Biochemist: The target is a SnoaL-like domain-containing protein from Flavobacteriaceae, or possibly one domain of it, and the binder is a nanobody.

Target sequence: MEDFKKIWNDWCESWTITNNTEREQELQKFIAEDFKYTDPLQAVNGRAQISDYIGQFQEQFPGTTFVPTKILSHHDRYLIKWDMLNEKNEVVDDGTSFALVEDNRLKDITGFFDVENYPNL

Starting nanobody: EVQLVESGGGLVQAGGSLRLSCAASGSSIMFAVAGWYRQAPGKQRVVVASILPDGSTKYSNSVKGRFTISRDNAKNTVYLQMNSLKPEDTAVYYCWLKIVFGGEYWGQGTQVTVSS

The predicted pose of the binder on its target:
Amino acid sequence: MEDFKKIWNDWCESWTITNNTEREQELQKFIAEDFKYTDPLQAVNGRAQISDYIGQFQEQFPGTTFVPTKILSHHDRYLIKWDMLNEKNEVVDDGTSFALVEDNRLKDITGFFDVENYPNL
Amino acid sequence: EVQLVESGGGLVQAGGSLRLSCAASGSSIMFAVAGWYRQAPGKQRVVVASILPDGSTKYSNSVKGRFTISRDNAKNTVYLQMNSLKPEDTAVYYCWLKIVFGGEYWGQGTQVTVSS
């Protein structure tokens, strides 16, 4: 659990690194070479693609951070509830991620958050 | 500021085709659910089609098989290809964009009129 909390904090910090080369260098320390990332917006593979996706996210949502609020685990599977904070450190949304760890590296992250909101007219 | 500009509406005979375009500015559609709604005279605005960021689509039963929603992230544009048009497709068509973790935006609407 404590090892995972460090890895997850490093993962959350990588979403604040604006230089693409620096971000990819940090990711290499704790994500697998064949890392898979999936959320309702994108599915990407490998360190370069996730670094690029994070960069595109930062352009859309400048100053955004993610803070874990609860971590559950069993059998090397992790469920993380998180808050999304804006640049003023206000909670603006939340979600849940599922993570697999292999050899002390993040192997697979699947994020879940609501994307289907149709207006009632 | 996010703006949506619709084009491609007009008058067409039944059985014809139209392609609606919705050009977005001020935000990338990569991070958005996009859709087309329509409002016939005297009726409520209803969903016609939607497309998620991953490209998956949904259609109302009344247009399924005839209309195709698509997106071009490089052009920041959403499309609605409307084939086999019927008089009951006559409506103002609105582009809709929901920025994930953000707000909702509407285009000005474009009139589609299908004559018998």

Where is the site?

Structural biologist: It spans a hydrophobic patch around the target's L41, F57, F61, M84 and F113, a polar helix face bearing Q56 and Q60, and the tail from V115 to L121. The nanobody's F31 in CDR1 and F101 in CDR3 cover the patch. Numbering is sequential along each chain, with no antibody scheme. All structures and outcomes here are computed, not measured.

Biochemist: How does the nanobody fare with S28V+M30W+E104D?

Structural biologist: It scores far below the starting baseline. Originally, S28 forms a backbone hydrogen bond with target Q60, M30 lies against target Q42, Y53 and Q56, and E104 grazes target N117. The variant has no reliable placement, and no single mutation can be blamed.

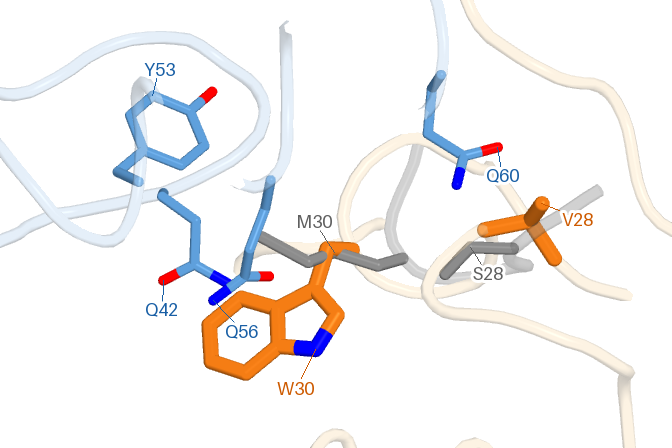
M30W and S28V near target Q42, Y53, Q56 and Q60, with old side chains gray, new ones orange and target residues blue. Dashes in these pictures mark polar contacts in a single prediction; the discussion ignores those that don't recur across predictions.

Biochemist: What about K58E+F101W?

Structural biologist: The pair is predicted to improve binding and becomes the baseline. W101 keeps phenylalanine's contacts with target F57, F61, M84, D93 and F113, adds L41, and hydrogen-bonds to D93. Tryptophan's larger ring and NH donor plausibly suit a greasy pocket containing an acid. In CDR2, K58 only brushes target Y118, whereas E58 rests against L121, so either mutation could contribute.

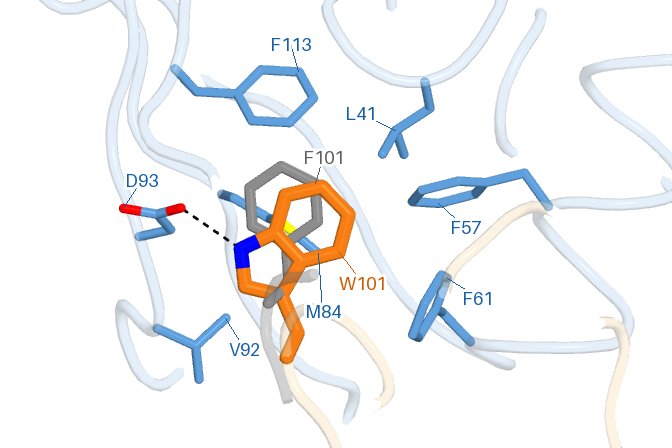
F101W among target L41, F57, F61, M84, D93 and F113.

Biochemist: And S28H+F31A+W101M?

Structural biologist: That is computed to be highly unfavorable. No dependable pose emerges. It replaces both aromatic rings covering the patch, a likely cause, though the change at 28 cannot be judged separately.

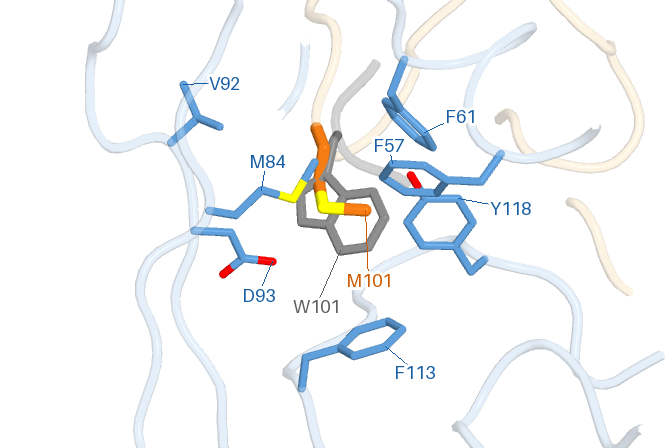
W101M near target F57, F61, M84, D93 and F113.

Biochemist: What does F31W do?

Structural biologist: It scores about level with the baseline, so F31 stays. Both rings touch target L41, Y53, Q56, F57, Q60 and F61. The extra bulk finds no new partner, and the nanobody's P53 loses target V115.

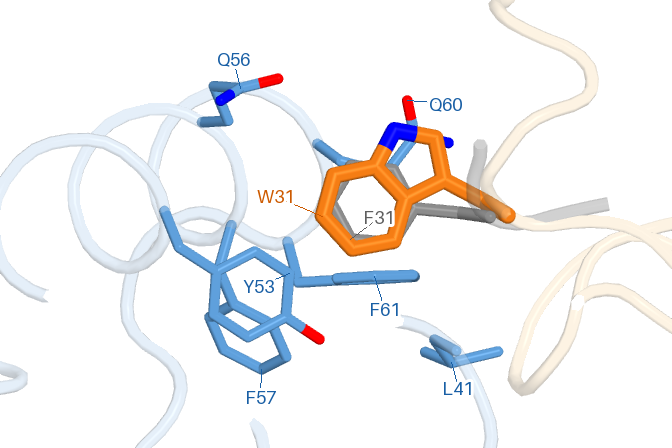
F31W against target L41, Y53, Q56, F57, Q60 and F61.

Biochemist: How about P53Y in CDR2?

Structural biologist: It outperforms the baseline in silico and is carried forward. Tyrosine touches target L41 and V115, as proline does, but its neighbors gain: V33 meets target E116, L52 meets Y118, and T57 makes a backbone hydrogen bond to Y118. Although CDR3 gives up contacts with target Y118 and F61, I infer that CDR2 sits better against the tail.

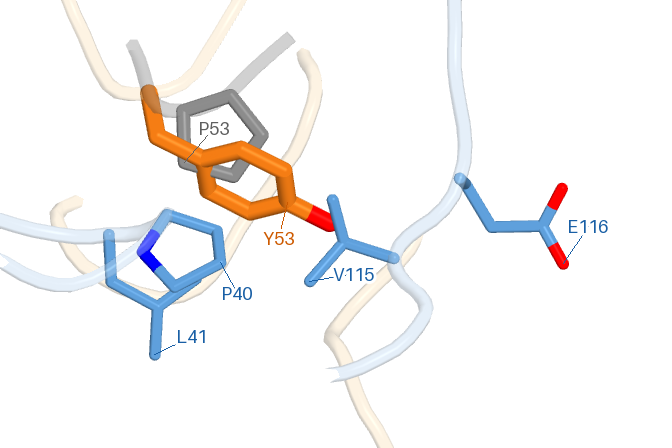
P53Y beside target P40, L41, V115 and E116.

Biochemist: And E58M?

Structural biologist: It is expected to reduce affinity. E58 now touches target Y118 and L121, but methionine keeps only L121, and the new contacts of nanobody V33, L52 and T57 vanish. A charged side chain may suit this spot better.

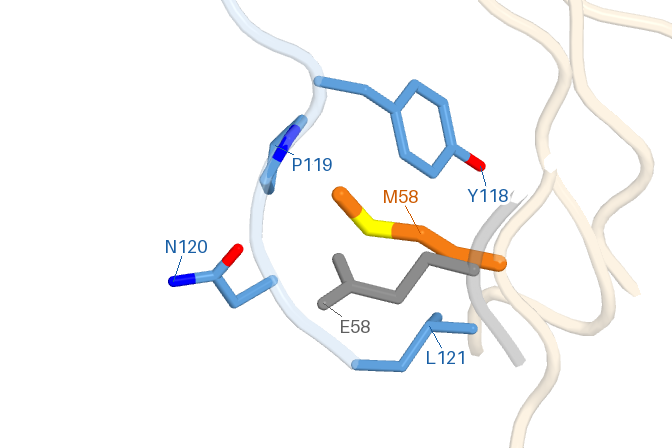
E58M near target Y118 and L121.

Biochemist: What happens with L52M+Y53T+S56N?

Structural biologist: The variant scores below the baseline. M52 trades target N117 for V115, T53 drops V115 but hydrogen-bonds to the backbone of target P40, and N56 loses serine's faint touch on Y118. The nanobody's T57 and E58 also release Y118, which may outweigh the new bond.

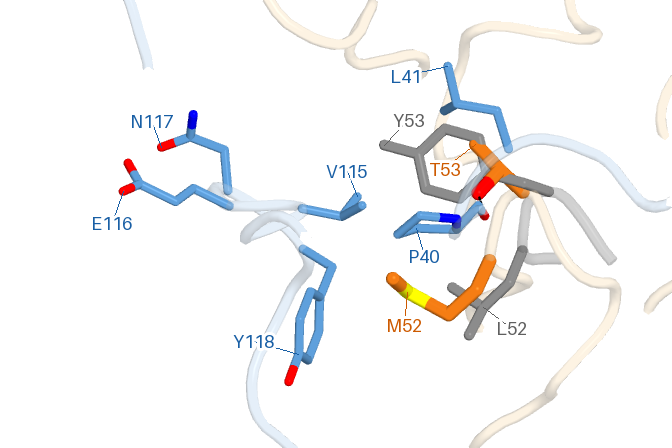
Y53T and L52M near target P40, L41, V115, N117 and Y118.

Biochemist: What about I99D in CDR3?

Structural biologist: It is predicted to impair binding severely. I99 only skims target Q60, yet aspartate leaves no trustworthy pose. Perhaps a charge is costly so near the hydrophobic patch, or isoleucine supports the loop's shape.

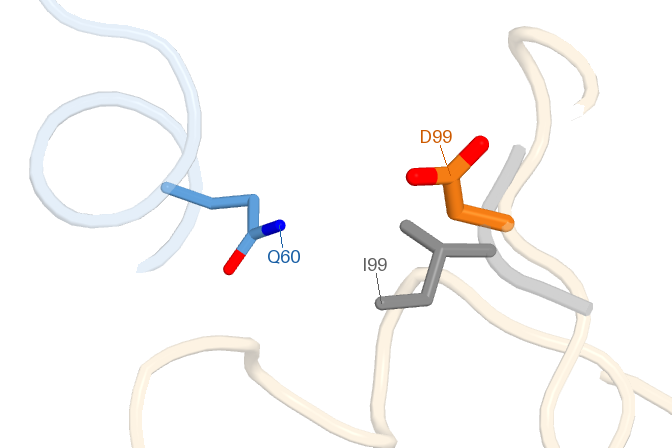
I99D near target Q60.

Biochemist: And the opposite charge, I99K?

Structural biologist: It underperforms by a wide margin in silico. Lysine reaches target F61, and nanobody S28 gains packing against Q60, so the contacts do not explain it. Together, these variants suggest that 99 should stay hydrophobic.

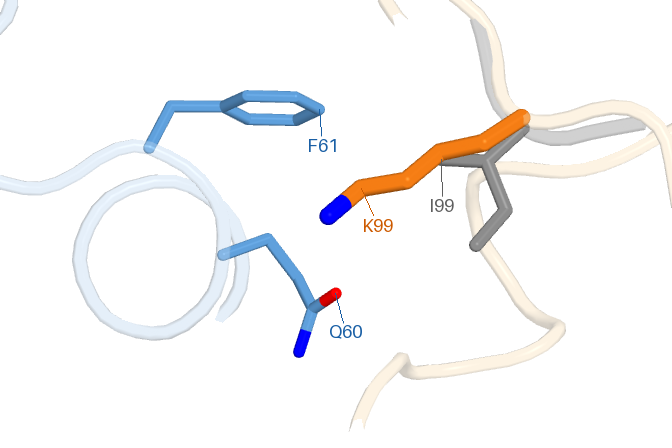
I99K near target Q60 and F61.

Biochemist: How does L52K+Y53P+W101F do?

Structural biologist: It is computed to be unfavorable. K52 abandons target N117 and Y118, P53 keeps L41 without V115, and F101 loses L41, F57 and the hydrogen bond to D93. Both tail and pocket lose contacts, so the blame cannot be assigned.

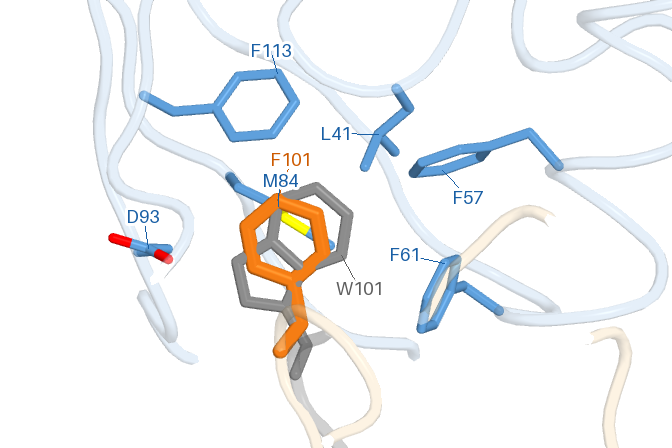
W101F among target L41, F57, F61, M84, D93 and F113.

Biochemist: And M30L+E58I?

Structural biologist: Predicted affinity is sharply reduced. L30 retains methionine's partners, target Q42, Y53 and Q56. I58 holds target L121 but loses Y118, and nanobody T57 loses its hydrogen bond. This resembles E58M, though the contacts do not account for the larger drop.

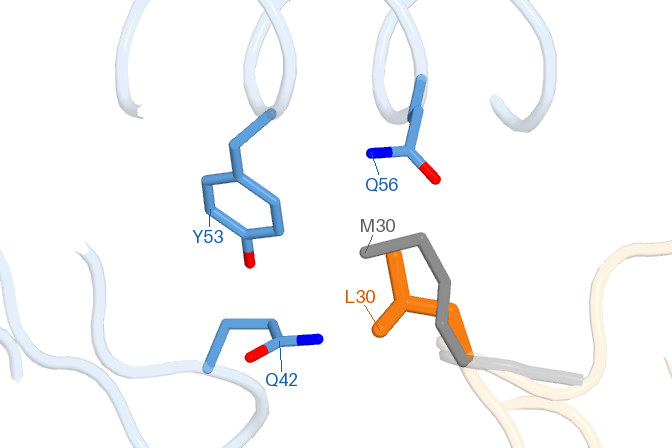
M30L against target Q42, Y53 and Q56.

Biochemist: What does S50K do?

Structural biologist: It underperforms the baseline in silico. Serine sits against target P119, while lysine contacts Y118 instead, and nanobody V33, V47 and L52 each lose a tail contact. The long side chain probably crowds the tail.

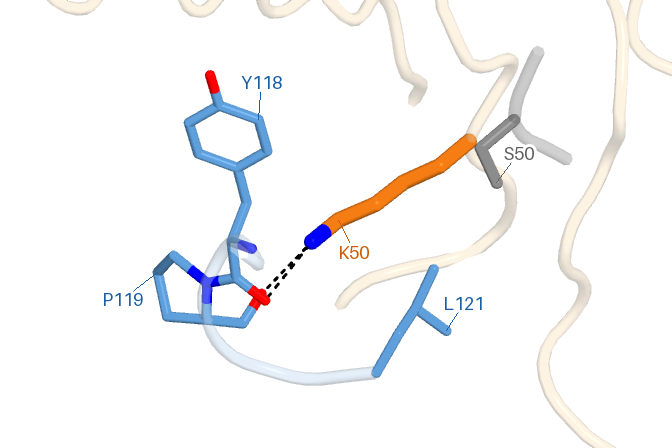
S50K near target Y118, P119 and L121.

Biochemist: What about M30I+E58K+W101F?

Structural biologist: That scores below the baseline. I30 keeps only target Q56, K58 keeps only L121, and F101 again gives up L41, F57 and the bond to D93. New CDR3 contacts with target Y118 and F61 apparently do not compensate.

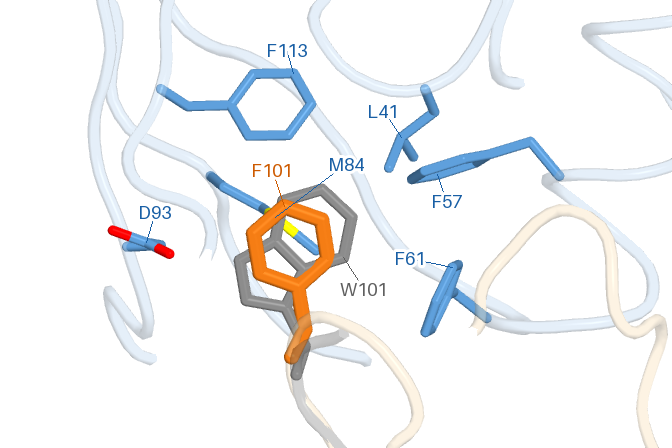
W101F in the pocket of target L41, F57, F61, M84, D93 and F113.

Biochemist: And Y53G in the nanobody?

Structural biologist: It is predicted to impair binding. Tyrosine's packing against target L41 and V115 dwindles to a light touch on P40 and L41. Nanobody D54 gains a backbone hydrogen bond with P40, but V33, L52 and T57 lose tail contacts, suggesting that tyrosine helps position them.

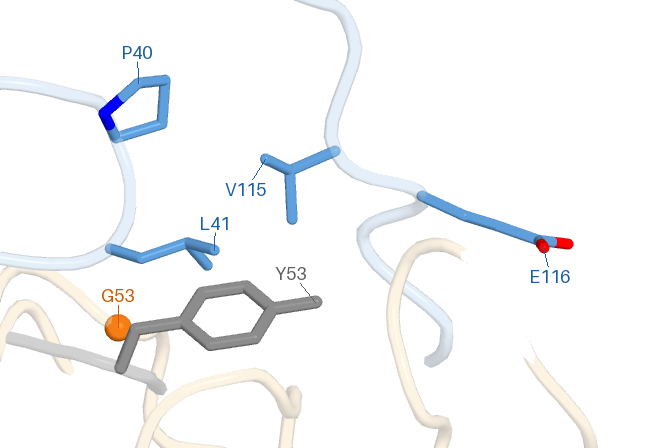
Y53G near target P40, L41, V115 and E116.

Biochemist: How does W101F fare alone?

Structural biologist: It is computed to be unfavorable. Phenylalanine stays in the pocket but loses target L41, F57 and the D93 hydrogen bond, and several tail contacts slip. This isolates tryptophan's benefit, though it does not separate ring size from hydrogen bonding.

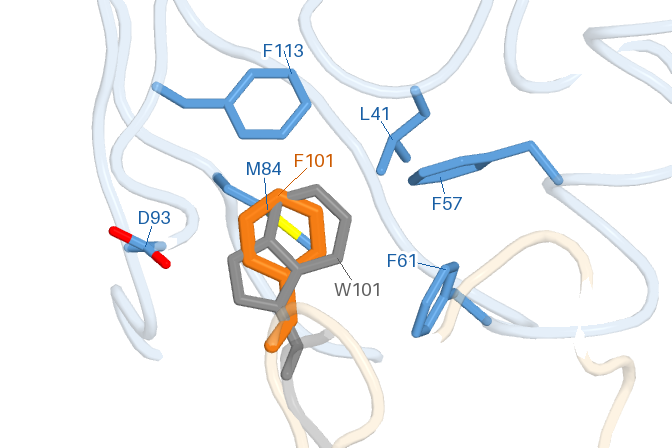
W101F alone, surrounded by target L41, F57, F61, M84, D93 and F113.

Biochemist: What about V33N in CDR1?

Structural biologist: It is expected to reduce affinity greatly. Valine packs against target E116, whereas asparagine hydrogen-bonds to that residue's backbone, and nanobody T57 loses its bond to Y118. One hydrogen bond may not repay the cost of burying a polar amide.

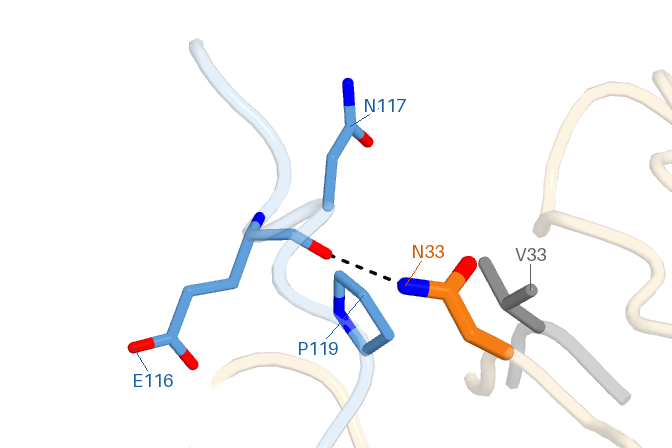
V33N near target E116, N117 and P119.

Biochemist: And S28H+V33I+E58K?

Structural biologist: This variant is expected to enhance affinity and becomes the baseline. H28 keeps the backbone bond to target Q60 and adds packing and a hydrogen bond with E59. I33 still touches target E116, and K58, like glutamate, touches Y118 and L121. Histidine's new contacts are a plausible cause, but no variant isolates them.

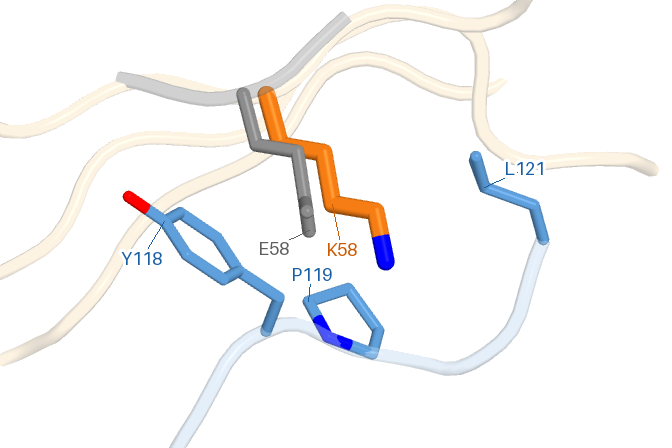
E58K beside target Y118, P119 and L121.

Biochemist: What happens with L52N+Y53W+K58W?

Structural biologist: It scores far below the baseline. N52 and W58 make no lasting contact, giving up target N117, Y118 and L121 between them. W53 still covers target L41 and V115 but lacks the hydrogen bond that tyrosine makes to E116 in this baseline. CDR2 appears to lose much of its hold on the tail.

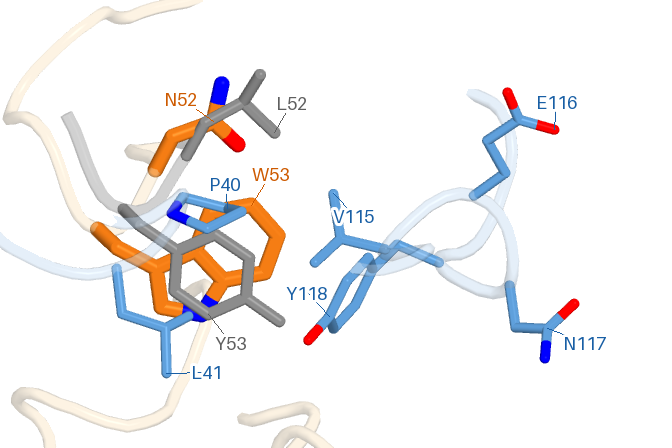
Y53W and L52N near target L41, V115, E116, N117 and Y118.

Biochemist: Which design is best overall?

Structural biologist: The one carrying S28H+V33I+P53Y+F101W, with 58 back to lysine. It far outperforms the start in silico, and its interface is confidently predicted.

Final nanobody: EVQLVESGGGLVQAGGSLRLSCAASGSHIMFAIAGWYRQAPGKQRVVVASILYDGSTKYSNSVKGRFTISRDNAKNTVYLQMNSLKPEDTAVYYCWLKIVWGGEYWGQGTQVTVSS

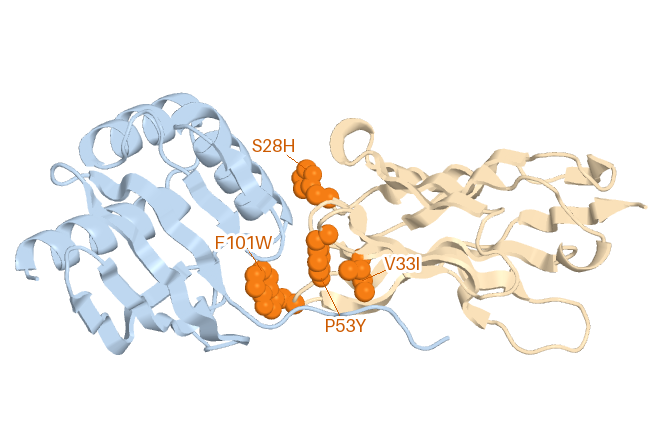
The final complex, with the target pale blue, the nanobody pale orange and side chains that differ from the start as orange spheres.

Biochemist: So what does this target want from a binder?

Structural biologist: The predictions favor aromatic rings on its hydrophobic patch: tryptophan at nanobody position 101, also bonding to target D93, and phenylalanine or tryptophan at 31. Along the helix, the best design keeps methionine at 30 and has histidine at 28 reaching target E59.

For the tail, they favor tyrosine at nanobody position 53, valine or isoleucine at 33, and a small residue at 50. Leucine at 52 and lysine or glutamate at 58 accompany the better variants, which preserve the backbone bond from T57 to target Y118. In the final model, the nanobody's K98 also forms a salt bridge with target E116.

They disfavor charge at nanobody position 99, asparagine at 33, lysine at 50, hydrophobic replacements at 58, and smaller side chains at 53 or 101. A new hydrogen bond looks most useful when the surrounding packing survives.